The target is a bacterial protein with a NifU C-terminal domain, a fold associated with iron-sulfur cluster assembly. Its site here was a largely hydrophobic helical surface, edged by acidic residues and a cysteine-bearing loop.

Target sequence: MSLLDQVEAALDTIRPYLLTDGGNVSVEEITPENVVKLKLLGACGSCPMSIMTLKAGIEEAIKKAVPEITGVEAVNLTDIDDPNAVLPENLR

The binder was a nanobody, numbered sequentially rather than by an antibody scheme.

Starting sequence: EVQLVESGGGLVQTGDSLRLSCAASGSSSKILLMAWFRQAPGKQRELVARVLFVDSTGYADFAKVRFTISRDTAKQTVYLQMSSLRPEDTAVYYCAVIILRGPYWGQGTQVTVSS

Structure prediction before any mutation:
């Protein structure tokens, strides 16, 4: 019952939301501060808003299942970390 | 492609309640987020409430006490229960969903609250 095993179990509840579009997620490390570093795989660069939504949901699911986790970071998403990104107005 | 159908808007009196519904269809992608926004005449569209696929909810300050967002995953439907309505709640209310490919918007439903 390692911390990693618990985090992986939490991620399994999320993976159906990724696999439908050819994506997945891998755990790269858990830091000494109990921050989970994830890599988003597959389609995970196409829409910044969707990626921010996915990250927020992943973080909430992990923290709920594994209270020892203090944070979640996506290591391959440096350009879309802005939580204040404006919602696109032209959805055509 | 996702299609969104809003319903439940209308004309009501100050203090009344309304329940908005939005049904999503047309996509095999799982929905990451469902939300309600509103736009009053001459104002910018603003978030009212949202619910994540992990059932975490968030509300704008004006909505925290009087409005409740909920969803029915089996029906792919999101609801907004609005209570103690005020004239300033008058707006077009828009449903939005986010799937991995991006956001989709409904056409809007008018809510008018008379004094």
């Amino acid at each position: 019952m390692s911390l990693l095993d618990q985090v992986e179990a939490a991620l399994d509840t999320i993976r159906p939301y990724l696999l439908t579009d050819g994506g997945n997620v891998s755990v790269e490390e858990i830091t000494p501060e109990n921050v989970v570093k994830l890599k988003l795989l597959g389609a995970c660069g196409s829409c910044p808003m969707s990626i921010m939504t996915l990250k927020a949901g992943i973080e909430e699911a992990i923290k709920k299942a594994v209270p020892e986790i203090t944070g979640v970071e996506a290591v391959n998403l440096t350009d879309i970390d802005d939580p204040n990104a404006v919602l696109p107005e032209n959805l055509r | 492609e996702v299609q969104l159908v809003e319903s439940g808007g209308g004309l009501v009196q100050t203090g009344d309640s309304l329940r908005l519904s939005c049904a999503a269809s047309g996509s095999s992608s799982k929905i990451l987020l469902m939300a309600w926004f509103r736009q009053a005449p001459g104002k910018q569209r603003e978030l009212v409430a949202r619910v994540l696929f992990v059932d975490s909810t968030g509300y704008a300050d004006f909505a925290k006490v009087r409005f409740t967002i909920s969803r029915d995953t089996a029906k792919q439907t999101v609801y907004l229960q609005m209570s103690s309505l005020r004239p300033e709640d008058t707006a077009v209310y828009y449903c939005a969903v986010i799937i991995l490919r991006g956001p989709y918007w409904g056409q809007g439903t008018q809510v008018t609250v008379s004094s």

At the start, CDR1 reached the target's Tyr17 and Asp21, CDR2 lay along the helix bearing Gly57 and Glu60, and CDR3 met Met49 and Ser50. Every structure and effect on binding below came from computation, not experiment. Each variant was made by swapping binder residues in the incumbent, the best design so far.

## Variant 1: Ile99Ala/Leu100His

In CDR3, both residues made backbone hydrogen bonds to target Ser50, and Leu100 also lay against target Asp21. For this variant, the interface was predicted to be worse. No reliable binding mode emerged, so neither swap could be blamed individually.

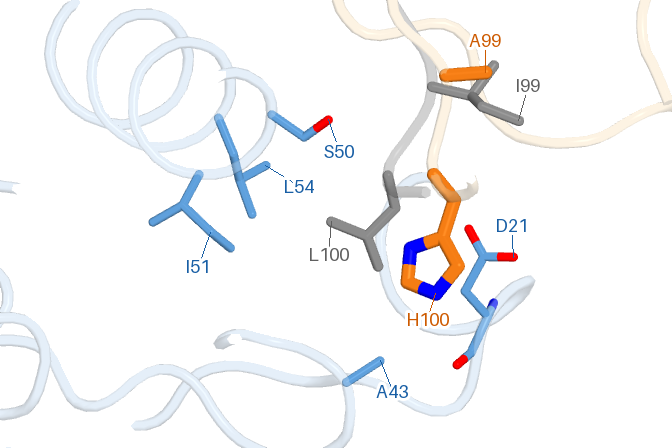
Ile99Ala/Leu100His is overlaid on the earlier pose near target Asp21, Ser50 and Leu54, with old side chains gray, new ones orange and target residues blue. The close-ups each come from a single predicted structure, whose polar contacts are dashed; a bond that most other predictions lack is treated as absent in the text.

## Variant 2: Ser28Gln

Ser28 in CDR1 only grazed target Thr20. The variant seemed, in the model, to bind about as strongly as the incumbent, which stayed. Glutamine made the same marginal contact, suggesting a peripheral position.

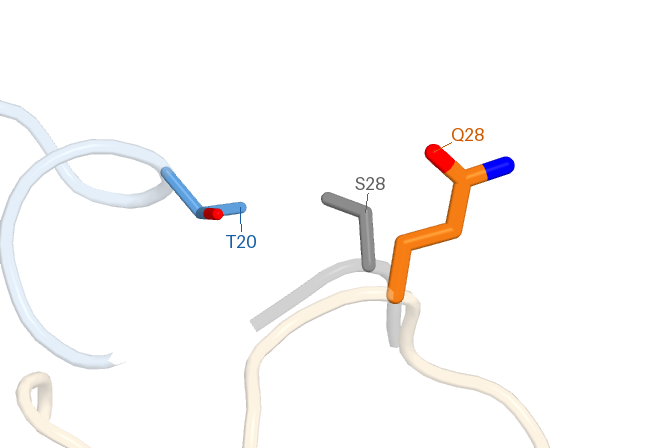
Ser28Gln is shown beside target Thr20.

## Variant 3: Lys30Trp

Lys30 in CDR1 rested against target Pro16 and Tyr17. Predicted affinity rose greatly, and this variant became the incumbent.

Tryptophan reached target Ile14, Tyr17, Leu18 and Leu54, while its backbone hydrogen-bonded to Asp21. Binder Ser29 gave up its own bond to Asp21, and binder Phe53 left Tyr17. Burying a broad, rigid ring among hydrophobic side chains probably outweighed those losses.

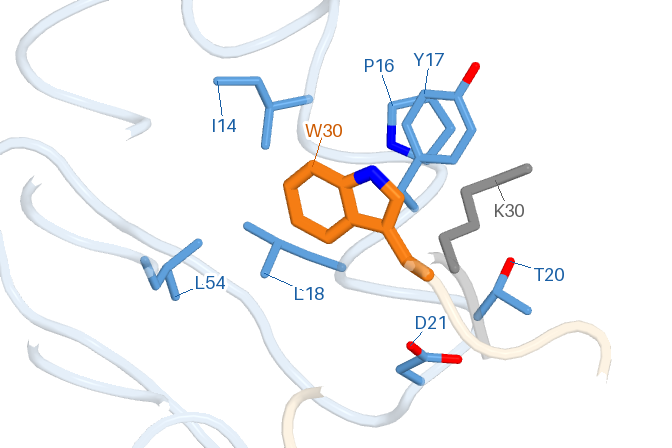
Lys30Trp is shown with target Ile14, Tyr17, Leu18, Asp21 and Leu54.

## Variant 4: Ile99Leu

Ile99 engaged target Ser50 through its backbone. With leucine, the modelled interface was worse. The hydrogen bond survived, but the pose moved. The contacts did not explain the decline, though isoleucine's branching near the backbone may have helped shape CDR3.

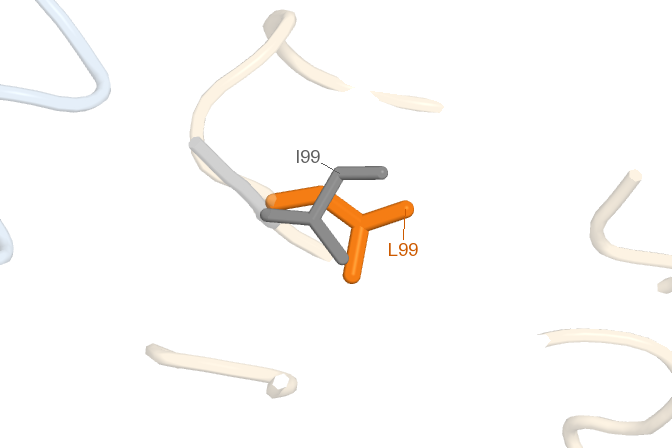
Ile99Leu is shown with no target residue near enough to draw.

## Variant 5: Trp30Lys/Leu100Arg

Trp30 filled the target's hydrophobic patch around Leu18, and Leu100 met target Asp21 and Ser50. This variant was predicted to bind far less strongly than the incumbent.

The binder repositioned, with Lys30 merely brushing target Pro16. Arg100 kept the backbone bond to Ser50 but formed no salt bridge with Asp21. Removing the indole probably accounted for part of the loss.

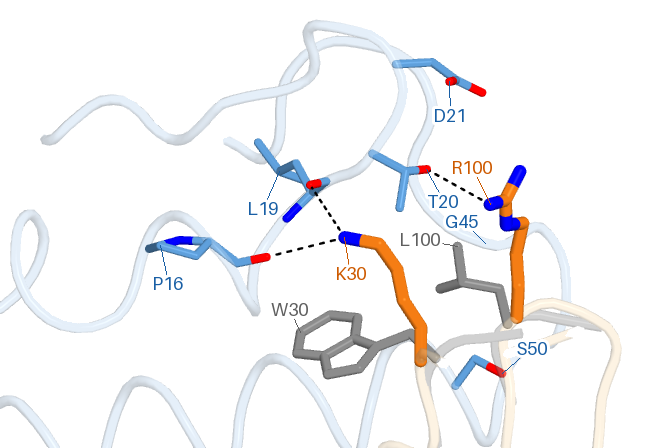
Trp30Lys/Leu100Arg is shown near target Pro16, Asp21 and Ser50, with the old binder overlaid on the new pose.

## Variant 6: Trp30Arg/Pro103Asp

Alongside another swap at the patch-filling Trp30, this variant replaced CDR3's Pro103, which leaned on target Met49. Computed affinity fell sharply.

Arg30 touched target Pro16 and Tyr17, as the original lysine had, and Asp103 only skimmed target Cys47 and Met49. Both charged side chains seemed poor substitutes for nonpolar packing.

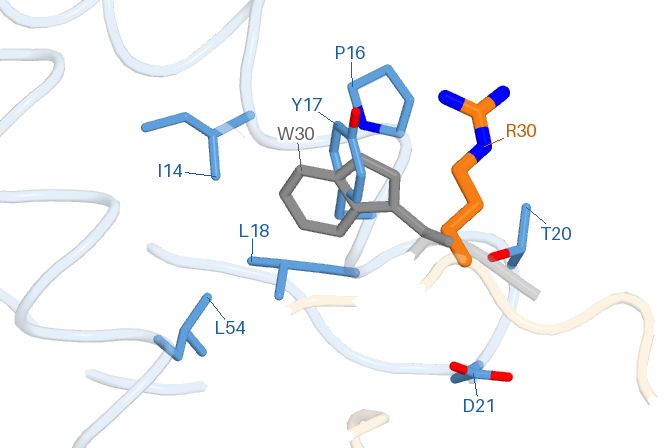
Trp30Arg is shown with target Ile14, Pro16, Tyr17, Leu18 and Leu54.

## Variant 7: Phe53Leu/Leu100His

Phe53 in CDR2 covered target Ile14 and Gly57, while Leu100 adjoined target Asp21 and Ser50. The predicted interface was far worse, with no trustworthy placement of the binder. Histidine at position 100 had now twice accompanied such a result, but always with another swap.

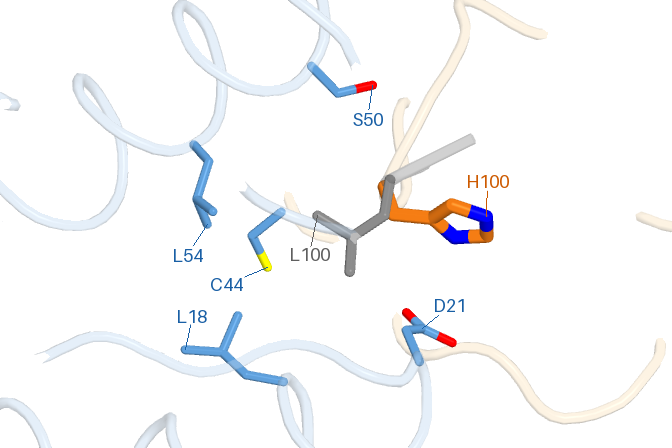
Leu100His is shown with target Leu18, Asp21, Cys44, Ser50 and Leu54.

## Variant 8: Phe53Tyr/Arg101Ser

Phe53 lay over target Ile14 and Gly57, and Arg101 in CDR3 lightly touched target Ser46, Cys47 and Ser50. Modelling suggested much weaker binding than the incumbent's and gave no dependable pose. A hydroxyl may have been costly in nonpolar surroundings, or the arginine may have mattered more than its contacts implied.

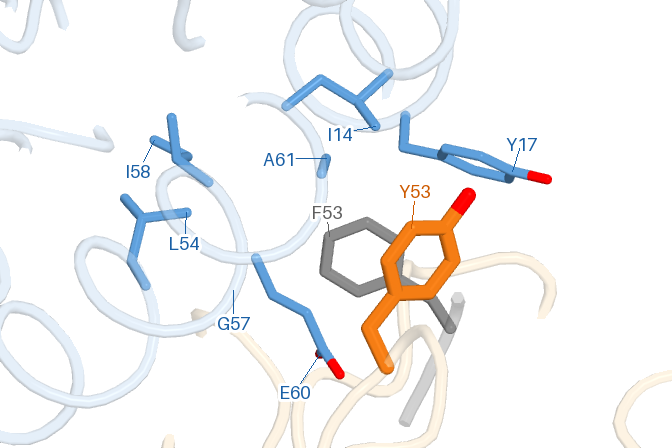
Phe53Tyr is shown with target Ile14, Leu54, Gly57 and Ile58.

## Variant 9: Trp30Ile/Ser56Asn

Trp30 spanned the hydrophobic patch, whereas Ser56 in CDR2 scarcely reached target Glu60. Expected affinity declined steeply.

Ile30 retained target Tyr17 and the backbone bond to Asp21, but lost Ile14, Leu18 and Leu54. Asn56 settled against Glu60. Hydrophobicity alone was apparently insufficient at position 30 without tryptophan's reach.

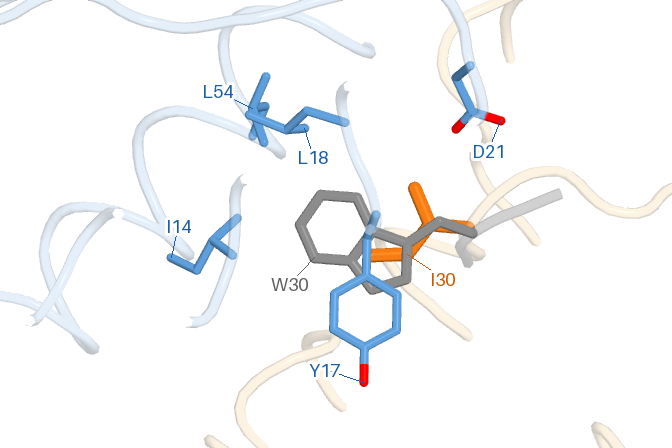
Trp30Ile is shown with target Ile14, Tyr17, Leu18, Asp21 and Leu54.

## Variant 10: Phe53Trp/Pro103Val

Phe53 contacted target Ile14 and Gly57, and Pro103 contacted target Met49. The interface was predicted to be better, and both swaps passed into the new incumbent.

Trp53 added target Leu54 and Ile58, while Val103 kept Met49. Glycine's lack of a side chain leaves room on a helix, which the larger ring plausibly filled. Valine's share of the gain remained unknown.

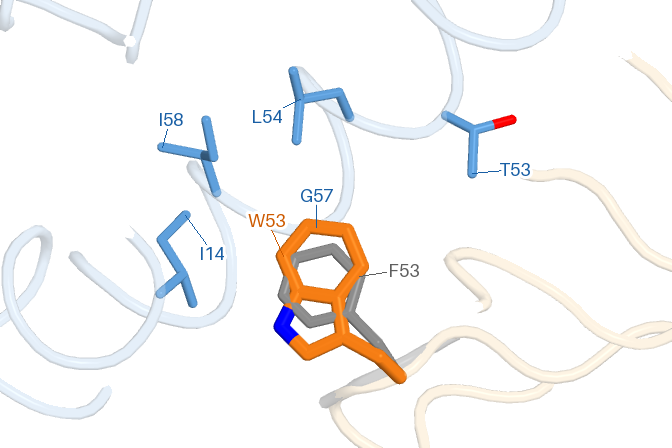
Phe53Trp is shown with target Ile14, Leu54, Gly57 and Ile58.

## Variant 11: Ser29Tyr/Leu33Ser

In CDR1, Ser29 now only grazed target Asp21, and Leu33 pressed against target Thr53. This variant appeared in the model to bind more strongly and became the incumbent.

Tyr29 remained marginal, Ser33 hardly reached Thr53, and the binder's framework Leu47 gained contact with target Pro88. These small changes offered no clear explanation, and neither swap could be credited alone.

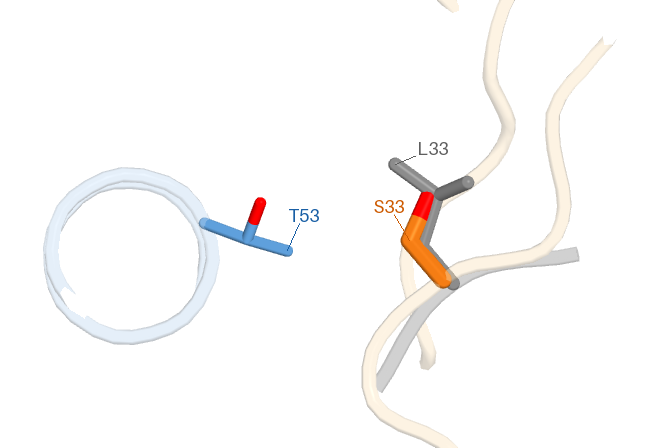
Leu33Ser is shown beside target Thr53.

## Variant 12: Leu52Phe/Ile98Tyr

Leu52 in CDR2 sat against target Ala56, and Ile98 in CDR3 against target Met49, Ser50 and Thr53. Predicted affinity dropped far below the incumbent's.

Phe52 spread onto target Thr53, Gly57 and Glu60, but Tyr98 lost Ser50. Binder Arg101, which by then touched target Ala43 and hydrogen-bonded to the Asp21 backbone, lost both interactions. The added bulk may have displaced CDR3.

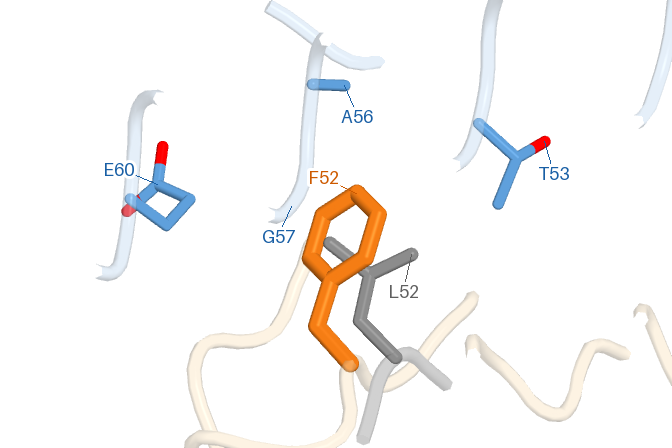
Leu52Phe is shown with target Thr53, Ala56, Gly57 and Glu60.

## Variant 13: Leu52Tyr/Leu100Val

Leu52 touched target Ala56, and Leu100 now nestled among target Leu18, Asp21, Ala43 and Cys44. For this pair, the computed interface was much worse.

Tyr52 added target Thr53. Val100 made a backbone bond to Ser50 but fell short of Leu18, and binder Trp30 lost target Leu54. A ring at 52, a shorter side chain at 100, or both may have loosened the hydrophobic packing.

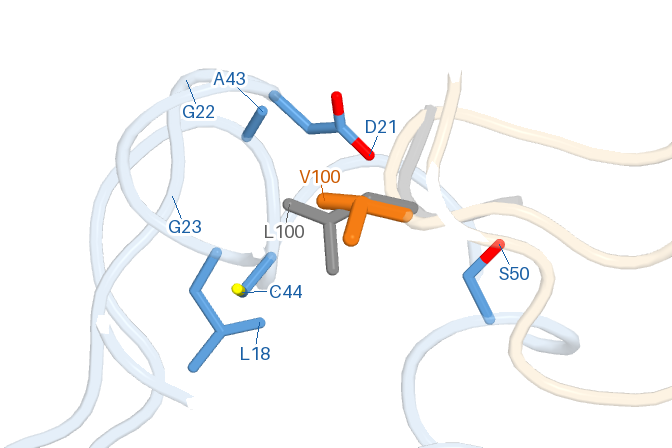
Leu100Val is shown with target Leu18, Asp21, Ala43, Cys44 and Ser50.

## Variant 14: Ile98Gln

Ile98 fitted against target Met49, Ser50 and Thr53. The glutamine variant was predicted to bind far less strongly.

Gln98 hydrogen-bonded to Thr53 and the Met49 backbone, but no longer packed against Met49 or Ser50. Binder Gly102 also lost its backbone bond to Ser50. The new polar bonds probably could not repay the lost packing and the cost of stripping water from an amide.

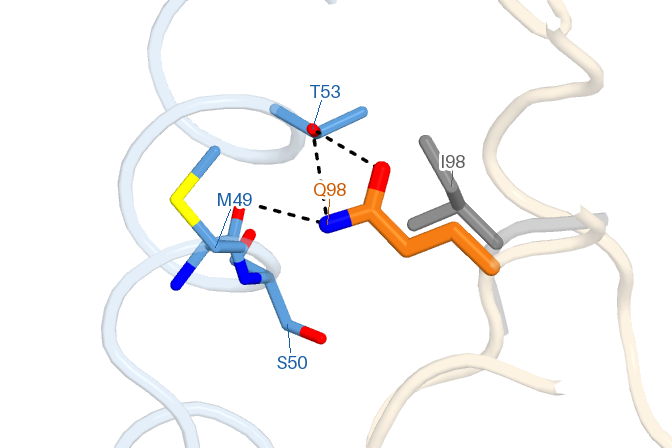
Ile98Gln is shown with target Met49, Ser50 and Thr53.

## Variant 15: Ser56Arg/Tyr59Asp

In CDR2, Ser56 hydrogen-bonded to target Glu60, while Tyr59 had no consistent target contact. Modelled affinity fell markedly, and no credible pose was found. Placing arginine near a glutamate thus guaranteed nothing, although the swap at 59 could equally have been responsible.

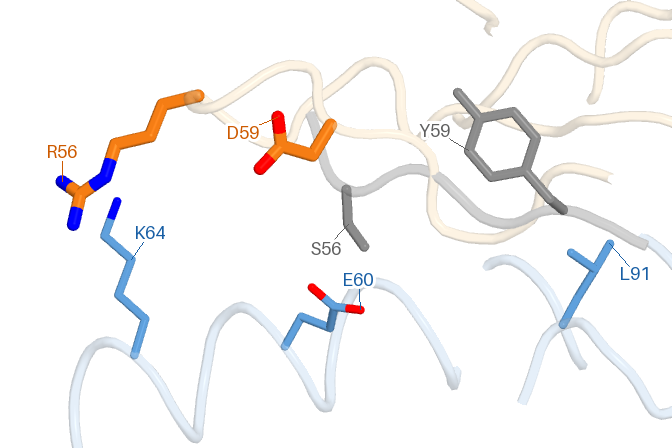
Ser56Arg/Tyr59Asp is overlaid on the earlier pose near target Glu60, Lys64 and Leu91.

## Variant 16: Ser33Glu/Trp53Phe

Ser33 just brushed target Thr53, and Trp53 covered target Ile14, Leu54, Gly57 and Ile58. The interface was predicted to be worse.

Glu33 gained contact with Thr53, but Phe53 lost Leu54 and Ile58, and CDR3 loosened around target Ala43. This fitted a preference for tryptophan at 53 without isolating it.

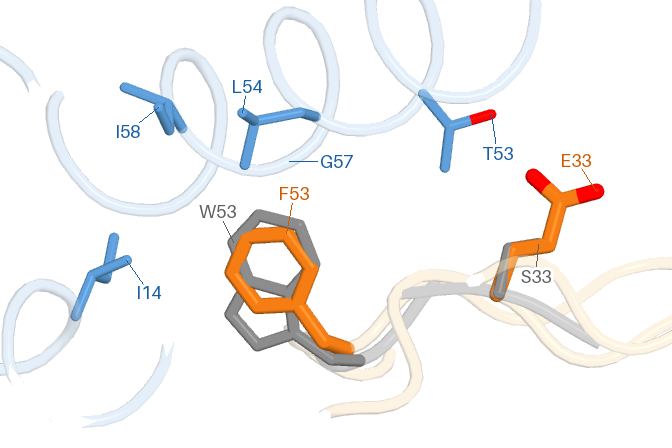
Ser33Glu/Trp53Phe is shown with target Ile14, Thr53, Leu54, Gly57 and Ile58.

## The resulting design

Variant 11 was the best overall, carrying Ser29Tyr/Lys30Trp/Leu33Ser/Phe53Trp/Pro103Val. Its interface was modelled with confidence, and its predicted binding far exceeded that of the start.

Final sequence: EVQLVESGGGLVQTGDSLRLSCAASGSSYWILSMAWFRQAPGKQRELVARVLWVDSTGYADFAKVRFTISRDTAKQTVYLQMSSLRPEDTAVYYCAVIILRGVYWGQGTQVTVSS

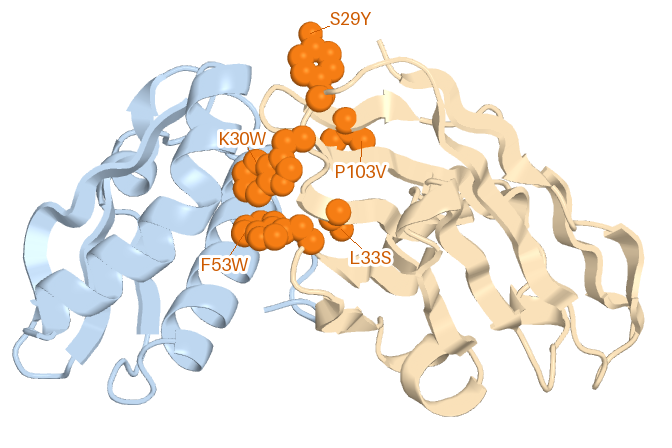
The final complex is shown with the target pale blue, the binder pale orange and side chains differing from the start as orange spheres.

## What the target wants from a binder

The predictions favored large aromatic side chains over the target's Ile14 and Leu54. Binder Trp30, which also reached Tyr17 and Leu18, had the clearest support. Trp53, over target Gly57 and Ile58, was supported only by paired swaps.

In CDR3, they favored aliphatic residues: Ile98 against target Met49 and Thr53, Leu100 between target Leu18 and Cys44, and isoleucine over leucine at 99. The preferred design also kept backbone hydrogen bonds from binder Trp30 to target Asp21 and from binder Ile99 and Gly102 to target Ser50, along with binder Ser56's bond to target Glu60.

The predictions disfavored glutamine at binder position 98 and smaller or charged residues at 30. Rings at 52 and replacements for Leu100 also fared poorly, though only in combinations. Extra contacts were generally a poor trade when they disturbed the hydrophobic packing or CDR3's hold on the target.